The target is a DUF6292 domain-containing protein from Pseudonocardiaceae.

Target sequence: MDADTTDDLSRGLAAYVHAVAKALDVPVEGTTCEVSDTATAYLALATRLANYPDHDLMLVWSEQHGWEAAVETEPGVVTEVIAYFGDEPLPEPGQVLAFVRAIVEGRHWGGSRPTFSTVDNRRELAARSSRYITGRDSDT

Starting binder sequence: SRIEIVRRFLEKNPDPSVEQYREIFDYYMSNLDSLSPEEARRFRFFLRALPGFFYLRFGESPEFREYLQ

This is the structural model for those sequences.
């Protein structure tokens, strides 16, 4: 694993996740990202599901599976996956918002858990996420 | 409580990357009685995100699961 690629992905992924959080009205304090032997992120959501009223709702992201919506079954310990975004690892923030709204409203969001190749994927992920660095979530 | 869960994660995790989160946690705890409503909201989000992330990152590790007990 190339150290320059890891650094590039770390910056780009954090910027991307912050852009998603902004679209969801979640402060950056509700996000965490880590790029090491794995690339993962967490995003706490403000809204709970009606059928899980006592459990916090979250988004989790991994390079292998993309975005997943999950509920916390025990504080900080166990999660239960509710839905998978699908066959796109870096959907636009507005697409992630639509995903969350569907779940919160009890609408179906179909699809099985995707598995993305992790062989040489990080250069592409870093390149795609770099668009969000320094407010590039606009057209530049 | 959520605060105790976060304190335990921060105290028991030796990873250097945790240090910045410990500094943030200490800031909020030192100023708890004077947080604005927005700061309190940010702290509540912080308290949710950090343990969830550590579970996702380390949750399949037998060593980490032992820390959760």
């Amino acid at each position: 694993m190339d150290a320059d690629t890891t650094d590039d992905l770390s910056r780009g992924l954090a910027a991307y996740v912050h852009a998603v959080a902004k679209a969801l009205d979640v402060p950056v304090e509700g996000t965490t990202c880590e790029v090491s032997d794995t690339a993962t992120a967490y995003l706490a959501l403000a809204t709970r599901l009606a059928n899980y009223p006592d459990h916090d709702l979250m988004l989790v992201w991994s390079e292998q599976h993309g975005w997943e919506a999950a509920v916390e079954t025990e504080p900080g310990v166990v999660t239960e996956v509710i839905a998978y975004f699908g066959d796109e690892p870096l959907p636009e923030p507005g697409q992630v918002l639509a995903f969350v709204r569907a779940i919160v409203e009890g609408r179906h969001w179909g699809g099985s858990r995707p598995t993305f190749s992790t062989v040489d994927n990080r250069r592409e992920l870093a390149a795609r996420s770099s668009r969000y660095i320094t407010g590039r979530d606009s057209d530049t | 409580s959520r605060i105790e869960i976060v304190r335990r994660f921060l105290e028991k995790n030796p990873d250097p990357s945790v240090e910045q989160y410990r500094e943030i946690f200490d800031y909020y705890m030192s100023n708890l009685d004077s947080l604005s409503p927005e700061e309190a909201r940010r702290f509540r989000f912080f308290l949710r995100a950090l343990p969830g992330f550590f579970y996702l990152r380390f949750g399949e590790s037998p060593e980490f699961r032992e820390y959760l007990q």

Every structure and every effect on binding described here was computed, not measured in an experiment.

## Trial 1

The first trial substituted four binder residues: R2Y, R48H, F53N and Y55F. R2 had formed salt bridges with target D56 and E72, while R48 also paired with D56 and hydrogen-bonded to the target backbone at L45 and L57. F53 lay across target T32, C33, E34, T40 and Y42, and Y55 against target V77 and V78.

From what the model said, the set likely diminished binding greatly, and the starting design remained the incumbent. The variant could not be placed reliably. Losing both arginines at an acidic patch, along with a broadly contacting ring, was a plausible cause.

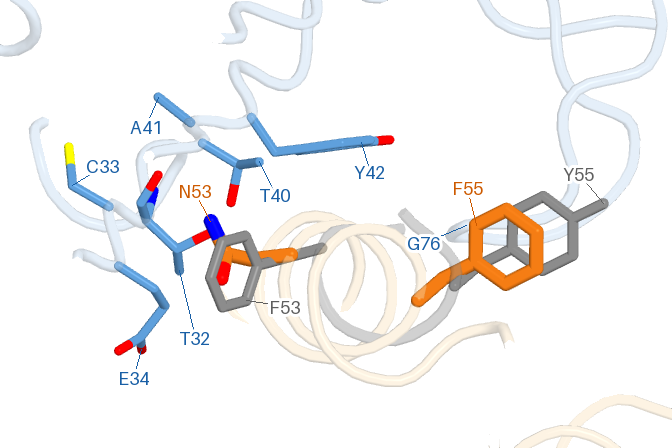
F53N and Y55F near target T32, E34, Y42 and G76, with old side chains gray, new ones orange and target residues blue. Dashes in these pictures mark polar contacts in a single prediction; the text counts only contacts that most of the models share.

## Trial 2

Next came Y28L, R42K, A49I and Y55F. Y28 had only grazed target E29, R42 rested on target P27 and E29, A49 sat against target G30 and Y42, and Y55 met the target's two valines.

The predicted outcome was a large loss of affinity, with no dependable complex to inspect. I suspected A49I, since a branched side chain may not fit where a methyl group faces a glycine, but the other substitutions could have contributed.

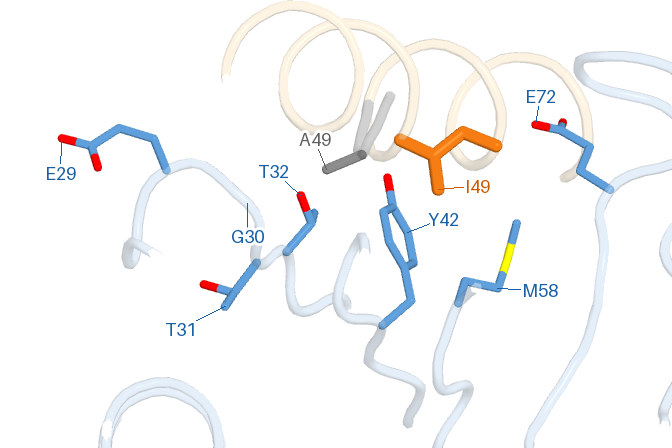
A49I beside target G30, T31, T32 and Y42.

## Trial 3

This trial combined Y21L, R41Q, F45Y and R48Y. Y21 had touched target T32, and R41 held target D25 by a salt bridge and a backbone hydrogen bond. F45 covered target V26, P27, G30, A44 and A46, next to where R48 engaged target D56.

The computation classed the variant as strongly affinity-reducing and left its position uncertain. Neither glutamine nor tyrosine can replace an arginine's charge, so the loss of those salt bridges may have mattered.

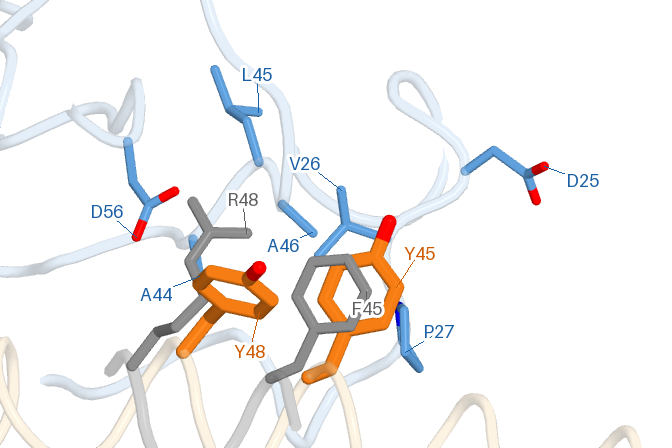
F45Y and R48Y with target V26, P27, A44, L45, A46 and D56.

## Trial 4

Here the substitutions were Y21L, Y28F, F45Y and P51I. Y21 had leaned on target T32 and F45 on the nonpolar patch around target P27 and A44. Y28 and P51 merely brushed target E29 and G76, respectively.

According to the model, the combination likely weakened binding. The binder shifted: L21 and F28 had no stable partners, Y45 kept most of the patch but lost target A46, and I51 reached target P75. R48 gained a salt bridge to target E72, while R2 lost its own to target D56. With so much rearranged, no single substitution could be blamed.

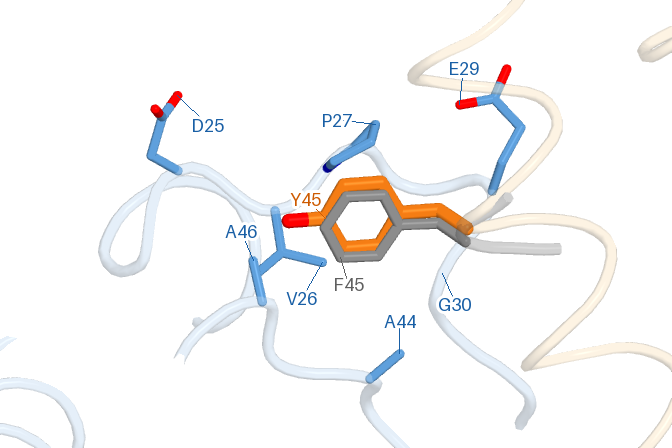
F45Y among target V26, P27, G30, A44 and A46.

## Trial 5

P51I was then made alone, replacing the helix 3 proline that skimmed target G76.

The prediction was a large gain of affinity, and this variant became the incumbent. I51 itself only grazed target E72. Elsewhere, A49 gained a backbone hydrogen bond to target T32 and L56 reached target T40 and A41, although R41 let go of target D25 and R42 of target P27. Proline lacks the amide hydrogen that a regular helix needs, so replacing it may have let helix 3 settle better against the target's strands.

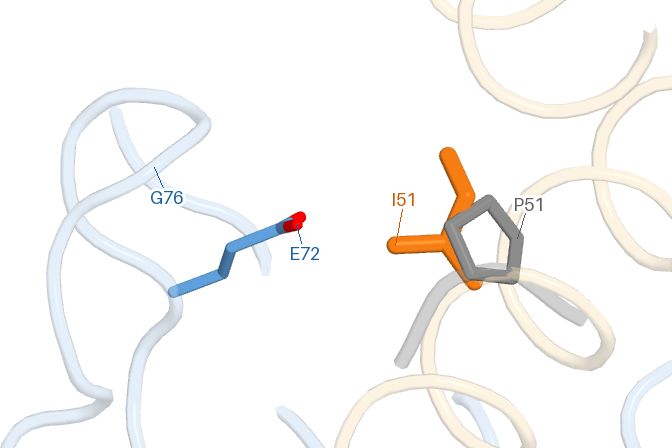
P51I near target E72 and G76.

## Trial 6

Y21M, E23R, Y28F and F45Y were added to the new incumbent. Y21 had contacted target T32, E23 had no regular partner, Y28 lay at the edge of target E29, and F45 covered target P27, G30, A44 and A46.

This variant was classed as sharply reducing predicted affinity, and no trustworthy arrangement emerged. F45Y might have pushed a hydroxyl into a nonpolar site, but it had always been accompanied by a substitution at binder position 21, so the two could not be separated.

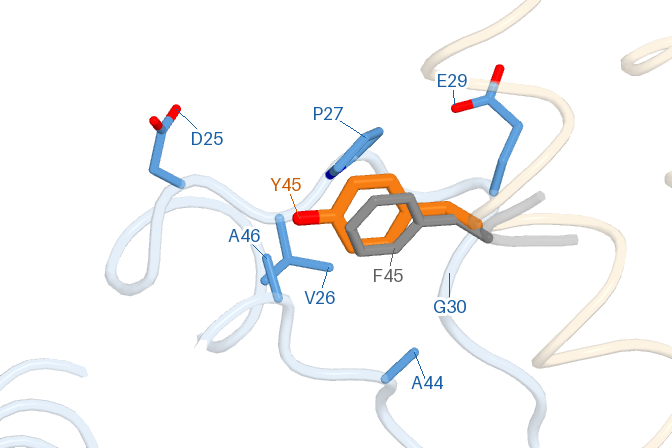
F45Y facing target P27, G30, A44 and A46.

## Trial 7

The next set was I5L, F46Q, R48Y and L56F. In the incumbent, I5 had no lasting target contact and F46 just reached target E29. R48 bound target D56 and the nearby backbone, and L56 nestled against target T40, A41 and Y42.

The model suggested much weaker binding and could not settle on a complex. As in the earlier R48 variants, a charged hydrogen-bond donor had been removed, and the larger ring at position 56 may also have crowded the target.

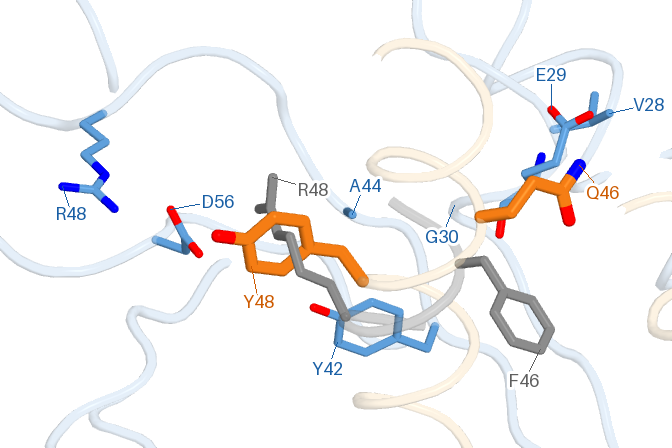
R48Y and F46Q, with the variant laid onto the earlier design's pose, near target E29, G30, A44 and D56.

## Trial 8

E11D shortened an acidic side chain in helix 1 that had no persistent contact with the target.

The predicted outcome was essentially no change in affinity, and the substitution was not kept. D11 made no stable contact either, as one might expect of a conservative change away from the interface.

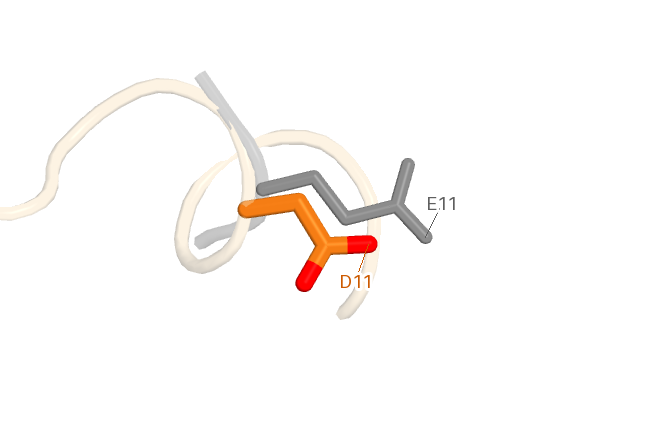
E11D, with no target residue close enough to draw.

## Trial 9

This variant carried Y28D, R41Y, F45Y and F53Y. Y28 had brushed target E29, R41 now rested on target P27, F45 occupied its nonpolar patch, and F53 lay on target T32 and E34.

It was classed as markedly affinity-reducing in the prediction. Yet Y41 still met target P27, and Y45 kept its patch and added target V26. Y53 retained only target T32, and D28 had no steady partner. These modest differences did not explain so large a drop, though burying new hydroxyls could have carried a cost.

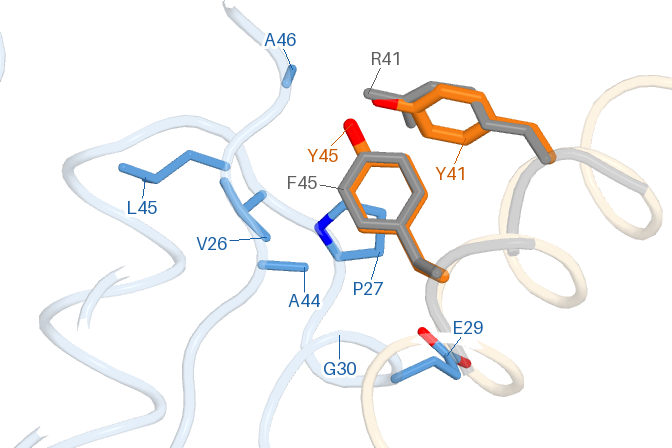
F45Y and R41Y beside target V26, P27, G30, A44 and A46.

## Trial 10

S61T changed a binder loop and E66S changed helix 4. Neither original residue had made sustained contact with the target.

By the model's account, the pair likely enhanced binding, and both were carried into the incumbent. The new side chains also stayed off the target, but F53 picked up target C33 and binder F64 met target V77. The effect was presumably indirect, perhaps through the placement of helix 4, and could not be assigned to either substitution.

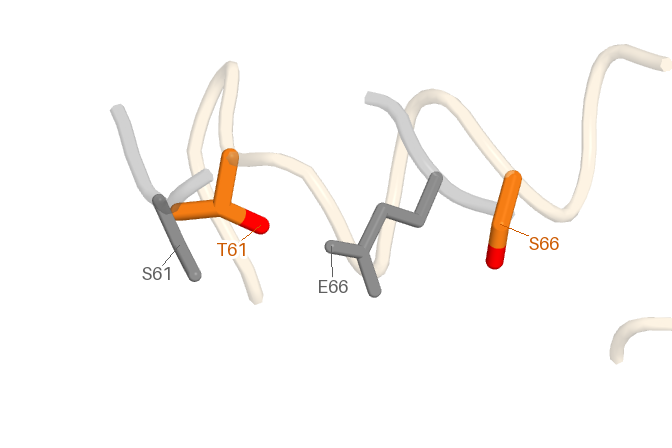
S61T and E66S, with no target residue near enough to show.

## Trial 11

F45Q, F46Y, F53L and R65N came next. F45 had covered target P27, G30, A44 and A46, and F53 spanned target T32 to E34. F46 and R65 lightly touched target E29 and V77, respectively.

A large loss of affinity was predicted. The binder moved, and Q45 contacted only target P27 and E29. Y46 made a backbone hydrogen bond with target E29, L53 kept the strand contacts and added target T40, and N65 came away. R2 lost target D56 and P75, and Y21 lost target T32. A polar glutamine was probably a poor replacement for the ring at 45, though it was not tested alone.

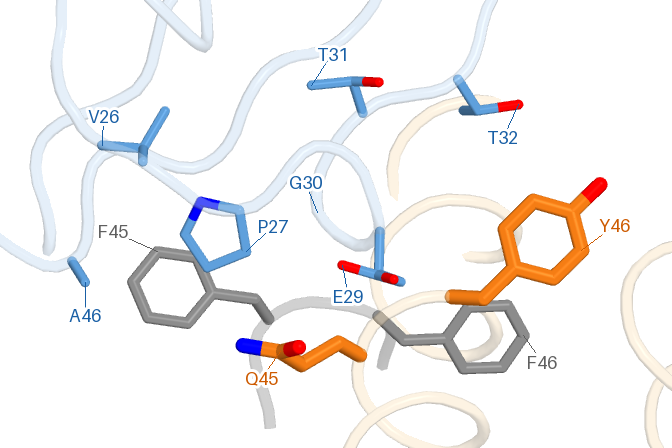
F45Q and F46Y near target P27, E29, G30 and A46.

## Trial 12

E38D trimmed a helix 3 glutamate that had no consistent target partner.

The calculation classed it as affinity-neutral, and it was left behind. D38 likewise stayed clear of the target and kept the same charge, so there was probably little to gain or lose.

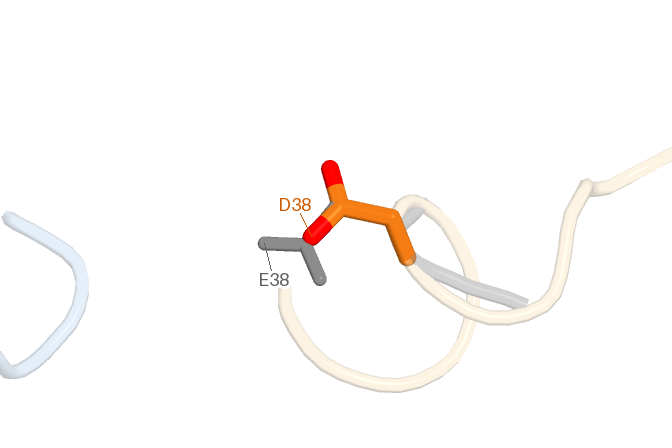
E38D, with no target residue within drawing range.

## Trial 13

Q69N shortened the binder's last residue, which had not engaged the target stably.

From what the model said, it likely had little effect on binding, and the incumbent stood. N69 remained unengaged. Binder L68 gained target P75, while F53 lost target C33 and Y55 lost target G76, changes that were apparently minor or offsetting.

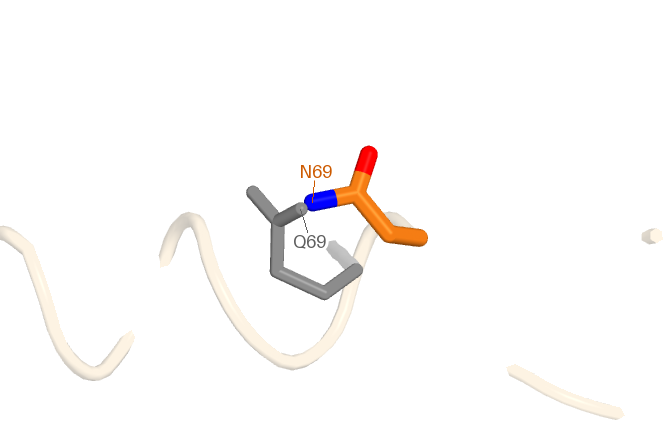
Q69N, with no target residue close enough to appear.

## Trial 14

This trial brought together E4R, E11D, Y21F and F58L. Of the original residues, only Y21 had a steady contact, with target T32.

The predicted outcome was a gain of affinity, and all four entered the incumbent. F21 still lay against target T32, so that contact did not need the hydroxyl, and the other new residues stayed off the target. The contacts did not account for the gain. E11D had been neutral alone, while E4R might have suited the acidic target by making the binder more positive.

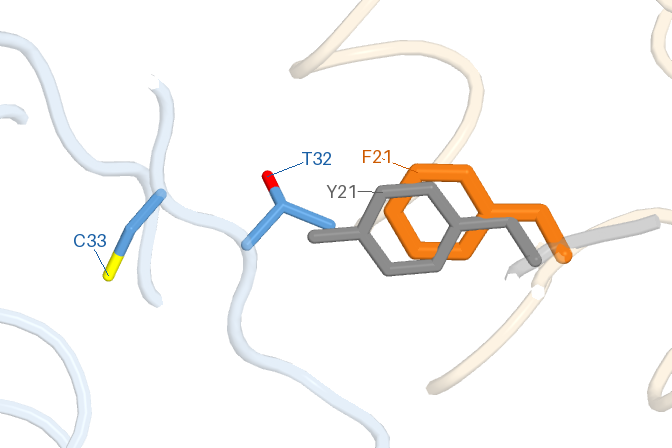
Y21F next to target T32 and C33.

## Trial 15

The substitutions here were R2W, F53Y, Y55F and R57E. R2 had paired with target D56 and touched target P75, F53 lay on target T32 and E34, Y55 met target G76 and V77, and R57 formed a salt bridge with target E34.

The variant was classed as affinity-reducing by the model. W2 kept target P75 but not the salt bridge, Y53 added a hydrogen bond to target E34, and F55 preserved the old contacts. E57 put a negative charge beside target E34. That repulsion and the lost salt bridges probably outweighed the new hydrogen bond.

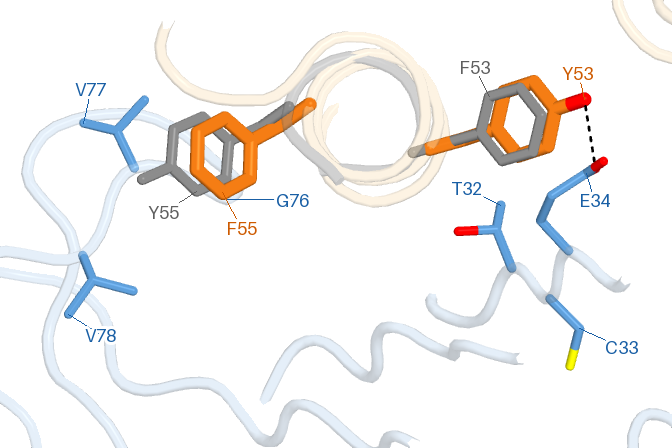
F53Y and Y55F with target T32, E34, G76 and V77.

## Trial 16

A49I, I51A, Y55Q and L56Y all fell in helix 3. A49 had fitted against target G30, T31 and Y42, with its backbone hydrogen-bonded to target T32. I51 by now rested on target P75, Y55 on target G76 and V77, and L56 on target A41, Y42 and V60.

The model indicated greatly diminished binding and offered no reliable placement. Added bulk at 49 and 56 may have crowded the target's strands, while the changes at 51 and 55 removed nonpolar surface.

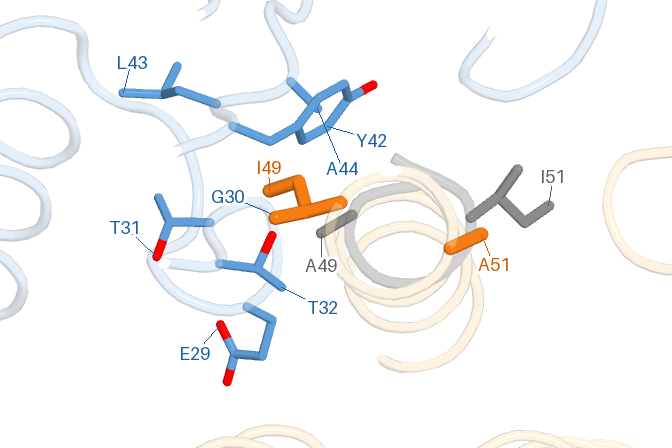
A49I and I51A, with the variant laid onto the earlier design's pose, near target G30, T31, T32 and Y42.

## Trial 17

R2V was paired with A49L. R2 had engaged target D56 and P75, and A49 sat close against target G30 to T32 and Y42.

The prediction was a large loss of affinity, without a credible complex. Every enlargement of A49 had now accompanied a steep fall, consistent with a tight site. Every replacement of R2 had also fared worse, however, so either substitution could have been responsible.

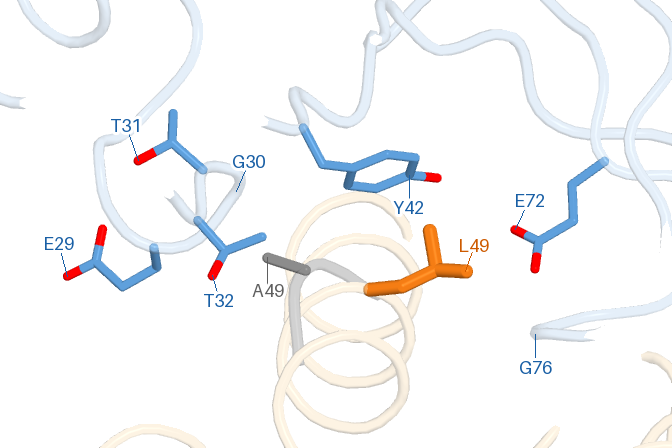
A49L beside target G30, T31, T32 and Y42.

## What the predictions favored

The best design came from trial 14. It carried E4R, E11D, Y21F, P51I, F58L, S61T and E66S, had a confidently modelled interface, and was predicted to bind far better than the start.

Final binder sequence: SRIRIVRRFLDKNPDPSVEQFREIFDYYMSNLDSLSPEEARRFRFFLRALIGFFYLRLGETPEFRSYLQ

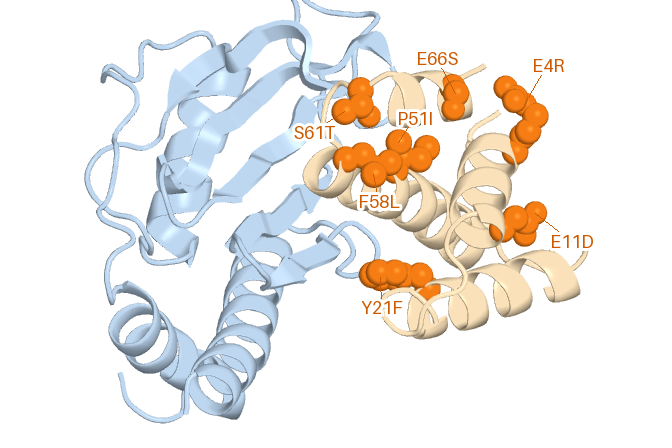
The whole final complex, with the target pale blue, the binder pale orange and side chains that differ from the start as orange spheres.

Helix 3 carried most of the interface. The predictions favored a phenylalanine at 45 over target P27, G30, A44 and A46, a small alanine at 49 against target G30 to T32, and isoleucine rather than proline at 51, near target P75. Further nonpolar contacts came from F21 and F53 on target T32, L56 on target Y42 and V60, and Y55 and F64 on target V77.

Around this core, the favored designs met the target's acids with arginines: R2 at target D56, R48 at target D56 and E72, R42 at target E29, and R57 at target E34. The predictions argued against removing those charges, placing an acid opposite target E34, enlarging residue 49 or making residue 45 more polar. These cautions all came from combined substitutions, and P51I was the only predicted gain traced to a single change.